# Designing a minibinder for Pelagicoccus polynucleotide kinase

The target is polynucleotide kinase from Pelagicoccus.

Target sequence: MLNWLRNRKTTPESAAPDKAEEPQSREWIGVDLDGTLAEYHKWKGIDHIGKPIPLMKERVLNWLRDGYTIKIFTARASVPEGIAPVEKWLEKHGFPPLEVTNQKDFLMLEVWDDRAIQVVHNTGKAILRSQLNSKPKAPLLGRETAAATCEMGKMERPEDQSGKNAEKK

Starting binder sequence: GMTPEERREAREMIRFLESLLRGSRNPRNRRMFEWLIRKLKENLAKGNREMVRWLEEVAVAYYKRLTR

Modelled complex:
Amino acid sequence: MLNWLRNRKTTPESAAPDKAEEPQSREWIGVDLDGTLAEYHKWKGIDHIGKPIPLMKERVLNWLRDGYTIKIFTARASVPEGIAPVEKWLEKHGFPPLEVTNQKDFLMLEVWDDRAIQVVHNTGKAILRSQLNSKPKAPLLGRETAAATCEMGKMERPEDQSGKNAEKK
Amino acid sequence: GMTPEERREAREMIRFLESLLRGSRNPRNRRMFEWLIRKLKENLAKGNREMVRWLEEVAVAYYKRLTR
């Protein structure tokens, strides 16, 4: 790209090459795999991962262009044989070799996960999908709501609504 | 559909990344540089302007974070 040549030659940031090799502690965004970045309907073995979800893939690719550090934050990394299939899937679908992990650390800025409930900082109040896009609903019992019943909303599961609905507006 | 200028810039980016790879001892950086080089070469050979531009932007952003 024309700009990288001009920026490289004229920007102060390119003048400090000795720092390019330091393993810096960099803040990162965690992106879940099954149900968030990849389609998920049911478990088909450690070697099977669904097709990329287009909206989420677009977000990740845009964040990479913008210079964010992205890690695939997945339960598949809880066993050694789970990591290589994710790495192959990333290569197959045009992602750089992103780190694959199941461990949170102090540098995680945020996580994108279809089974997460956001809790408002320092309040204990949950933000549920129903509160963002529709009227609050009565508590639902079962897999969709078991972890989030305190805020009276429907929890989104991988086979339910996803971030796609939030982007269509 | 790439212009001669766009092809020259992509080749210059490849040479720059190859220079970084030769001097790199960090495994994560080496894997990223190798991936970028490979994908740039592939998409340059295909003439895929959009992919080449995206790869160049990713490379610049990655390099800038390394040198901060």

All structures and changes in binding described here are computed, and none has been checked by measurement.

## Asn29 to Arg, Leu66 to Trp

Problem: The starting binder is the first template, the design to beat. Its Asn29 hydrogen-bonds to the backbone of target Ala20, and its Leu66 rests against that alanine. What follows from Asn29 to Arg and Leu66 to Trp?

Solution: The candidate scores below the template. Neither new residue holds a contact, the binder shifts, and its loop loses hydrogen bonds to target Glu21. The larger side chains may fit poorly here.

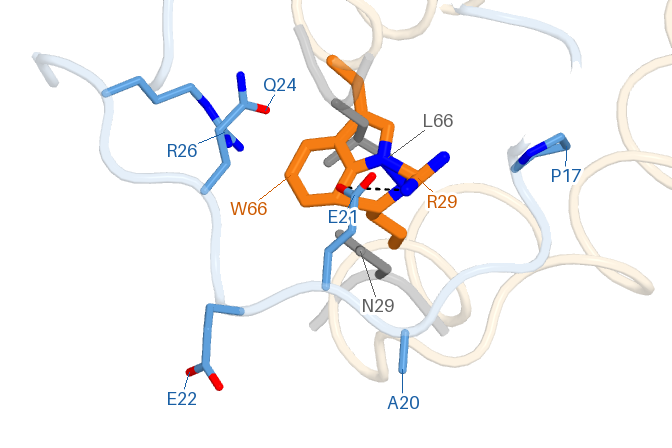
Leu66 to Trp and Asn29 to Arg, with old side chains gray, new ones orange and target residues, including Ala20 and Glu21, blue. In every panel, a dashed line is a polar contact in that particular model; the discussion ignores those that don't recur across predictions.

## Glu56 to Ile, Arg65 to Lys

Problem: Binder Glu56 has no stable contact. Binder Arg65 hydrogen-bonds with target Gly67 and Arg26, but sits near the latter's positive charge. How do Glu56 to Ile and Arg65 to Lys fare?

Solution: They are predicted to boost binding, and both enter the template. Ile56 meets target Trp4, while Lys65 keeps the hydrogen bonds and adds one to target Thr69. Nonpolar contact and reduced repulsion may outweigh contacts lost at target Ala20 and Glu21.

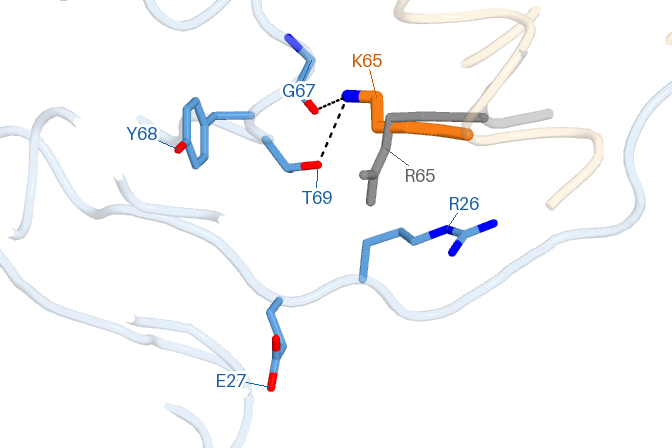
Arg65 to Lys beside target Arg26, Gly67 and Thr69.

## Gly23 to Met, Arg38 to Tyr

Problem: Binder Gly23 grazes target Pro17 and Ala20, and binder Arg38 forms a salt bridge with target Glu91. What do Gly23 to Met and Arg38 to Tyr do?

Solution: The modelled interaction gets weaker. Met23 reaches target Glu13 and Pro17 in a shifted pose, but binder positions 35, 38 and 39 all lose their bonds to target Glu91, which probably costs more.

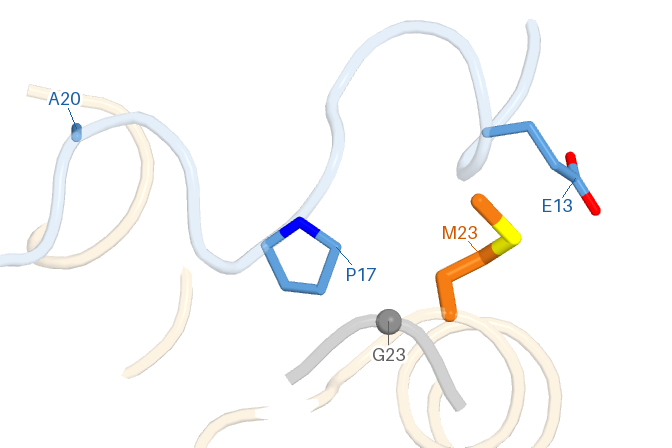
Gly23 to Met with target Glu13, Pro17 and Ala20.

## Glu5 to Leu, Trp35 to Phe

Problem: Binder Glu5 lacks a steady partner. Binder Trp35 lies on target Phe95, Pro96 and Pro97, hydrogen-bonding to Glu91 and the Phe95 backbone. What about Glu5 to Leu with Trp35 to Phe?

Solution: The pair is computed to be unfavorable. Leu5 touches target Leu2 and Phe35 preserves the packing, but phenylalanine has no ring NH to donate. The missing hydrogen bonds, and binder Lys39's lost salt bridge, are likely reasons.

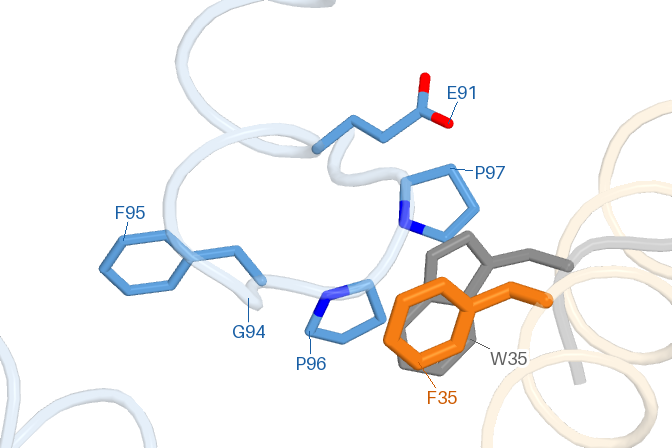
Trp35 to Phe against target Glu91, Phe95, Pro96 and Pro97.

## Arg53 to Lys, Ala61 to Gly

Problem: In the binder's third helix, Arg53 makes no lasting contact and Ala61 brushes target Leu64, Arg65 and Gly67. How do Arg53 to Lys and Ala61 to Gly compare with the template?

Solution: This candidate is less likely to bind, by the model. Lys53 finds no partner, Gly61 skims only target Gly67, and the pose moves. The contacts explain little, though glycine may loosen the helix.

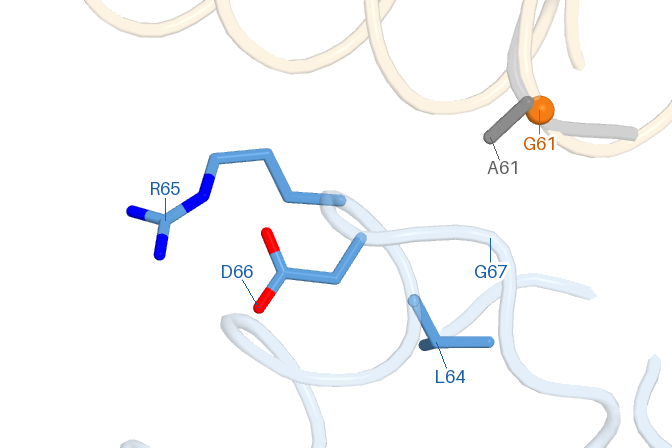
Ala61 to Gly near target Leu64, Arg65 and Gly67.

## Arg28 to Asn, Ile56 to Pro

Problem: Binder Arg28 pairs with the charge of target Glu99, and binder Ile56 leans on target Trp4. What is the effect of Arg28 to Asn and Ile56 to Pro?

Solution: The candidate scores far below the template. Asn28 loses the salt bridge and hardly reaches target Gln24. Pro56 contacts target Met1 and Leu2, but proline lacks a backbone NH and may distort the third helix. Either mutation could be responsible.

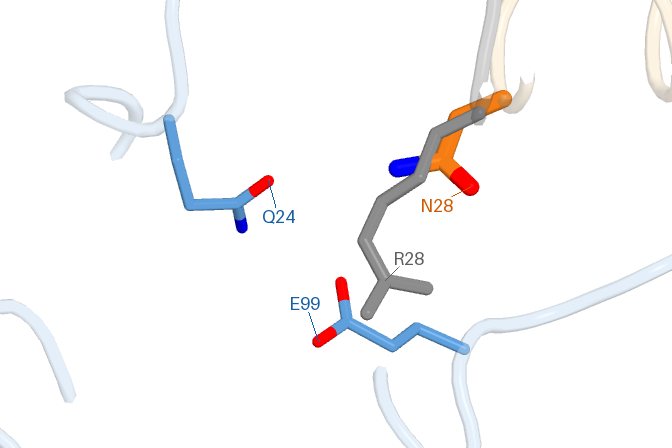
Arg28 to Asn with target Gln24 and Glu99.

## Met32 to Ile, Lys65 to Asp

Problem: Binder Met32 covers target Pro96 and Pro97, while binder Lys65 engages target Arg26, Gly67 and Thr69. What happens with Met32 to Ile and Lys65 to Asp?

Solution: They are predicted to diminish binding greatly. The binder cannot be placed reliably, so no contacts explain the result. Branched isoleucine might fit the prolines poorly, or aspartate might be too short to replace lysine.

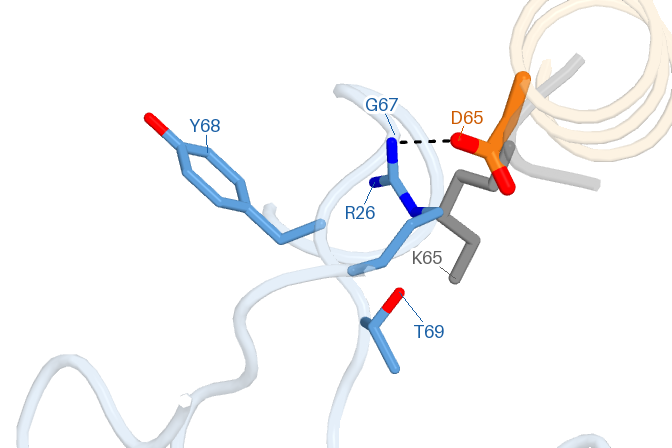
Lys65 to Asp with target Arg26, Gly67 and Thr69.

## Glu12 to Tyr, Trp54 to Met

Problem: Binder Glu12 touches target Leu5. Binder Trp54 sits against target Leu61 and Arg65 and hydrogen-bonds to the Leu61 backbone. Where do Glu12 to Tyr and Trp54 to Met lead?

Solution: The modelled interaction gets much weaker. Both positions keep their packing partners, but the hydrogen bond disappears, the binder moves, and its first helix loses contacts with target Trp4 and Arg8. Tryptophan's broad ring may help fix the pose.

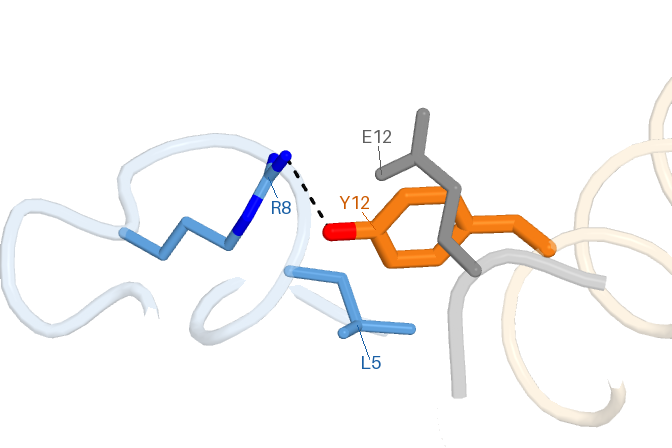
Glu12 to Tyr beside target Leu5 and Arg8.

## Leu20 to Ile, Lys39 to Arg

Problem: Binder Leu20 lightly touches target Pro17 and Ala20, and binder Lys39 forms a salt bridge with target Glu91. How do Leu20 to Ile and Lys39 to Arg score?

Solution: The candidate is about level with the template, which is retained. Ile20 remains peripheral and Arg39 keeps the bridge, although binder Trp35 loses its bond to target Glu91. Conserving the chemistry probably limits the effect.

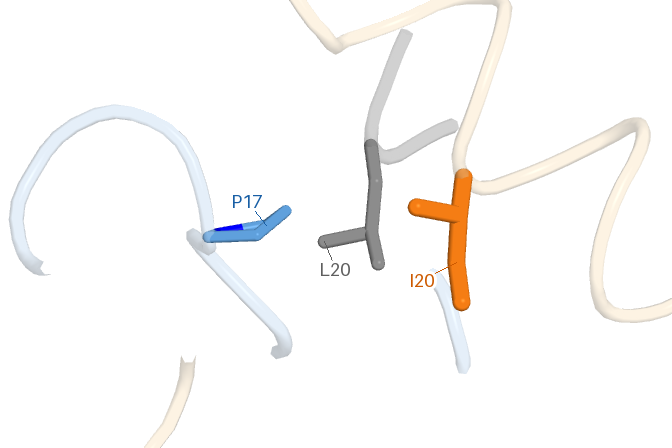
Leu20 to Ile near target Pro17.

## Met51 to Gln, Leu66 to Ile

Problem: Binder Met51 has no regular partner, and Leu66 now just skims target Glu21 and Arg26. What comes of Met51 to Gln and Leu66 to Ile?

Solution: The pair is computed to be favorable and is carried forward. Gln51 makes no stable contact, but Ile66 settles on target Ala20, and binder Arg25 and Asn29 regain hydrogen bonds to target Glu21 and Ala20, respectively. Isoleucine may seat this target loop better, though an indirect contribution from Gln51 is possible.

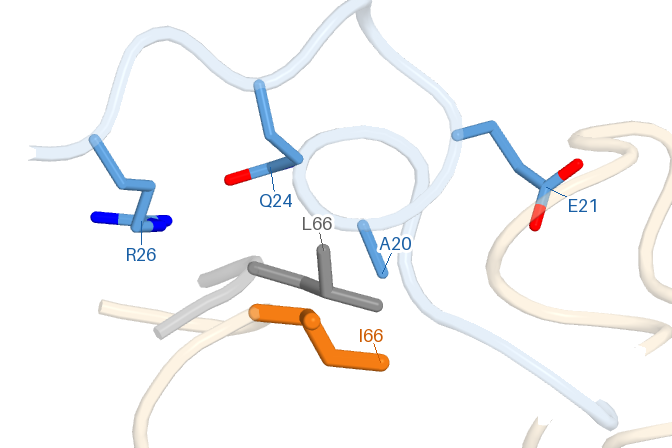
Leu66 to Ile among target Ala20, Glu21 and Arg26.

## Glu9 to Met, Ile56 to Leu

Problem: In this template, binder Glu9 rests on target Leu2, which binder Ile56 only grazes. What do Glu9 to Met and Ile56 to Leu bring?

Solution: The modelled interaction gets stronger, and the candidate becomes the template. Met9 spans target Leu2, Leu5 and Arg6, Leu56 meets target Met1 and Leu2, and binder Glu5 gains a salt bridge to target Arg6. Together the mutations seem to enclose the target's largely nonpolar N-terminus more fully.

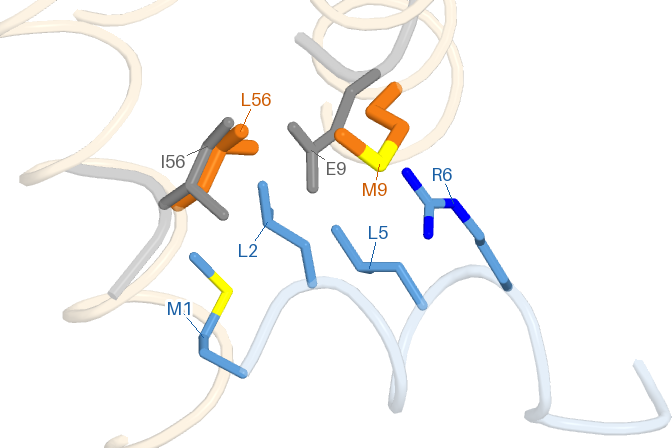
Glu9 to Met and Ile56 to Leu with target Met1, Leu2, Leu5 and Arg6.

## Leu20 to Thr, Leu56 to Phe

Problem: Binder Leu20 now holds no contact, while Leu56 lies against target Met1 and Leu2. What results from Leu20 to Thr and Leu56 to Phe?

Solution: Predicted binding is essentially unchanged, and the template stays. Thr20 remains unengaged and Phe56 scarcely reaches target Leu2. Gains elsewhere, such as binder Phe16 on target Leu5, may offset losses at target Met1 and Ala20.

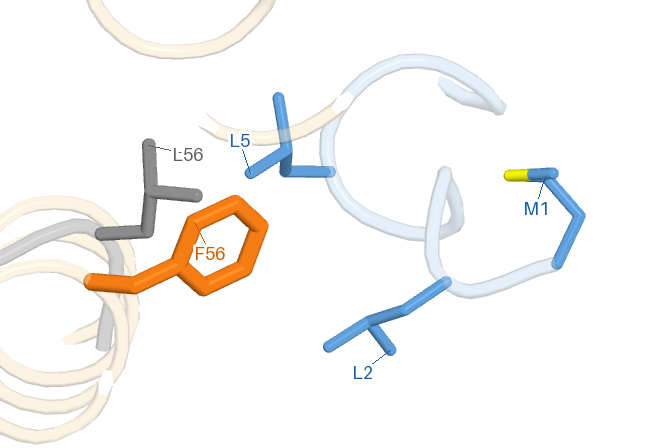
Leu56 to Phe near target Met1, Leu2 and Leu5.

## Met9 to Tyr, Trp54 to Val

Problem: Binder Met9 contacts target Leu2, Leu5 and Arg6, and binder Trp54 holds target Leu61 and Arg65. How does a candidate with Met9 to Tyr and Trp54 to Val do?

Solution: It is much less likely to bind, by the model. Tyr9 adds hydrogen bonds to the target's N-terminal backbone, but Val54 retains only target Arg65. Losing both the packing and the bond at target Leu61 plausibly dominates.

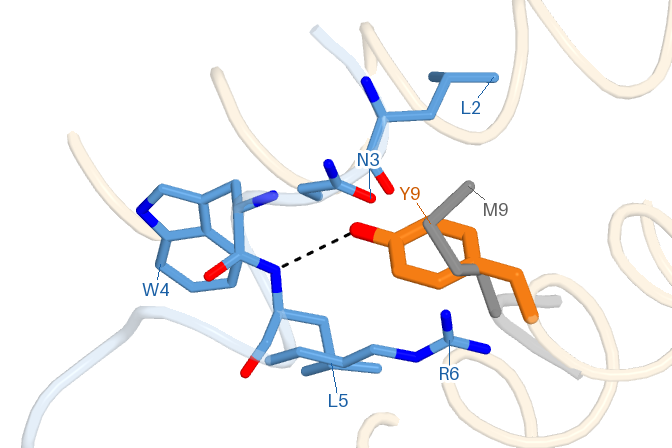
Met9 to Tyr along target Leu2 through Arg6.

## Trp54 to Tyr, Lys65 to Glu

Problem: Binder Trp54 bonds to the backbone of target Leu61, and binder Lys65 lies along target Arg26 while bonding to Thr69. What about Trp54 to Tyr with Lys65 to Glu?

Solution: These mutations are computed to be strongly unfavorable. Tyr54 keeps tryptophan's contacts, whereas Glu65 retains only a backbone hydrogen bond to target Arg26. The pose shifts and the binder's loop loses its bonds to target Glu21. An acid may suit position 65 poorly despite the nearby arginine, but Tyr54 could also contribute.

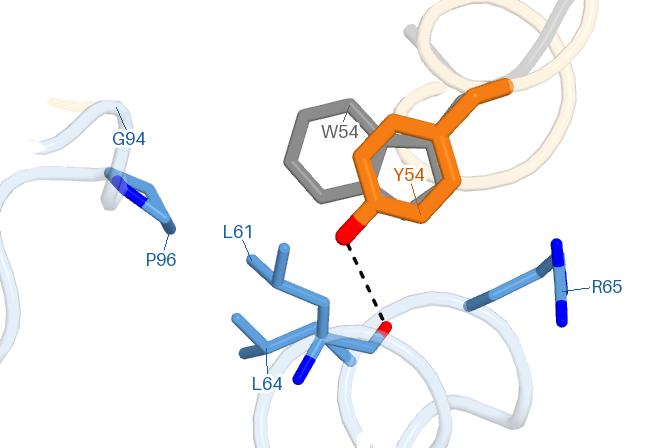
Trp54 to Tyr beside target Leu61, Leu64 and Arg65.

## Lys65 to Arg, Ile66 to Leu

Problem: Binder Lys65 engages target Arg26 and Thr69, and binder Ile66 touches target Ala20. What happens when Lys65 to Arg and Ile66 to Leu restore the starting residues?

Solution: The candidate scores below the template. Leu66 still meets target Ala20, but binder Arg65 bonds to target Gly67 instead of Thr69 and brings its charge close to target Arg26. Renewed repulsion is a likely cost.

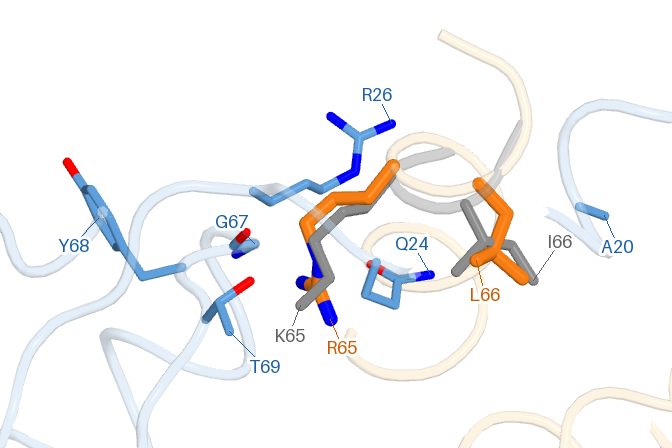
Lys65 to Arg and Ile66 to Leu with target Ala20, Arg26, Gly67 and Thr69.

## Phe16 to Ala, Trp35 to Tyr

Problem: Binder Phe16 presses against target Trp4 and Arg8, and binder Trp35 hydrogen-bonds to target Glu91 and Phe95. How do Phe16 to Ala and Trp35 to Tyr fare?

Solution: They are predicted to diminish binding. Ala16 merely brushes target Arg8. Tyr35 keeps the packing but bonds instead to the backbone of target Gly94, and binder Lys39 loses its salt bridge. Both the lost aromatic surface and the lost bonds to target Glu91 may matter.

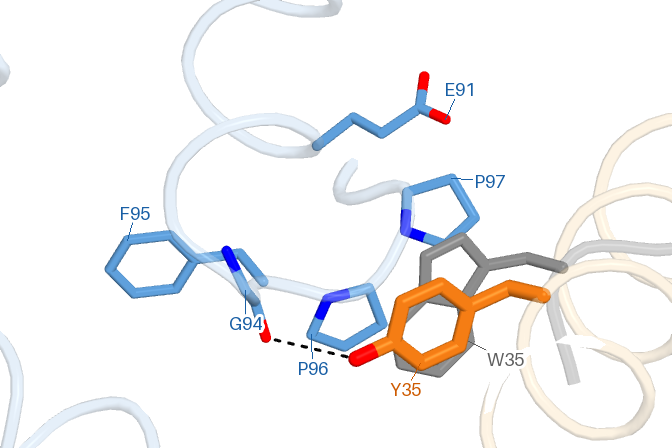
Trp35 to Tyr with target Glu91 and Gly94 through Pro97.

## Lys39 to Asn, Tyr63 to Ile

Problem: Binder Lys39 pairs with target Glu91, and binder Tyr63 rests on target Trp4. What follows from Lys39 to Asn and Tyr63 to Ile?

Solution: The modelled interaction gets weaker. Ile63 still touches target Trp4, but short, neutral Asn39 cannot form the salt bridge, and the binder's loop loses its bonds to target Glu21. Those losses appear to outweigh new contacts along the first helix.

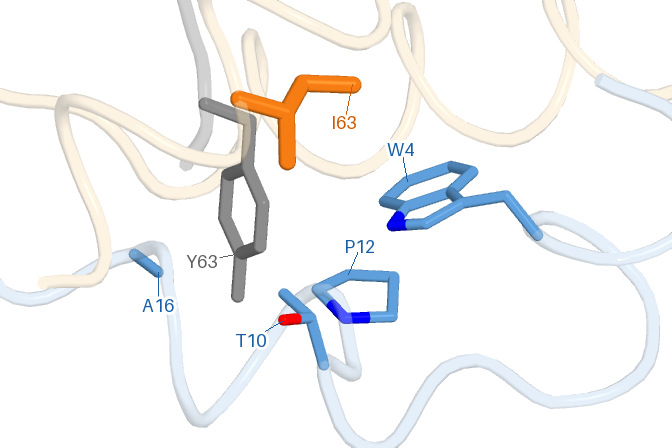
Tyr63 to Ile with target Trp4, Thr10 and Pro12.

## Glu5 to Gln, Val58 to Ser

Problem: Binder Glu5 forms a salt bridge with target Arg6, and binder Val58 sits against target Leu64. What is the effect of Glu5 to Gln and Val58 to Ser?

Solution: The pair is computed to be unfavorable. Gln5 has no steady partner, and Ser58 only grazes target Leu64 and Arg65. Removing the charge pair, the nonpolar contact or both probably accounts for it.

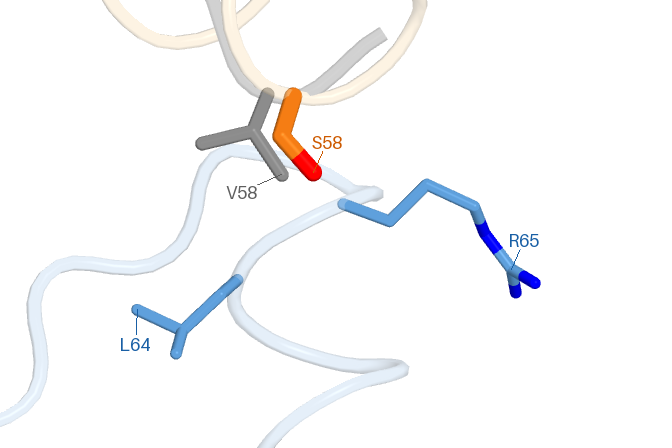
Val58 to Ser near target Leu64 and Arg65.

## What this target wants from a binder

The best design carries Glu9 to Met, Met51 to Gln, Glu56 to Leu (by way of Ile), Arg65 to Lys and Leu66 to Ile. It scores far above the start, and its interface is predicted with confidence.

Final binder sequence: GMTPEERRMAREMIRFLESLLRGSRNPRNRRMFEWLIRKLKENLAKGNREQVRWLLEVAVAYYKKITR

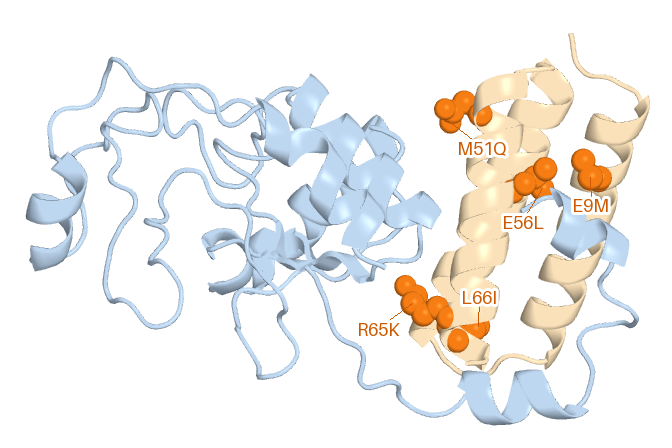
The final complex, with the target pale blue, the binder pale orange and side chains that differ from the start as orange spheres.

Because the mutations come in pairs, preferences at single positions are inferences. The predictions favor nonpolar side chains around the target's N-terminus, notably binder Met9, Phe16 and Leu56, with Glu5 opposite target Arg6. They favor tryptophan, which offers both a broad surface and a hydrogen bond, at binder position 35 against target Phe95 through Pro97, and at binder position 54 against target Leu61. Nonpolar binder Met32 and Val58 flank these contacts.

Positive side chains at binder positions 38 and 39 suit target Glu91, with either lysine or arginine tolerated at 39. Binder Lys65 suits target Arg26 and Thr69, while binder Ile66 and the loop from Ser24 to Asn26 hold target Ala20 and Glu21. Binder position 20 appears tolerant.

The predictions argue against replacing binder Trp35 or Trp54, placing an acid or arginine at 65, crowding positions 29 and 66, putting proline or glycine in the third helix, and giving up the salt bridges to target Glu91.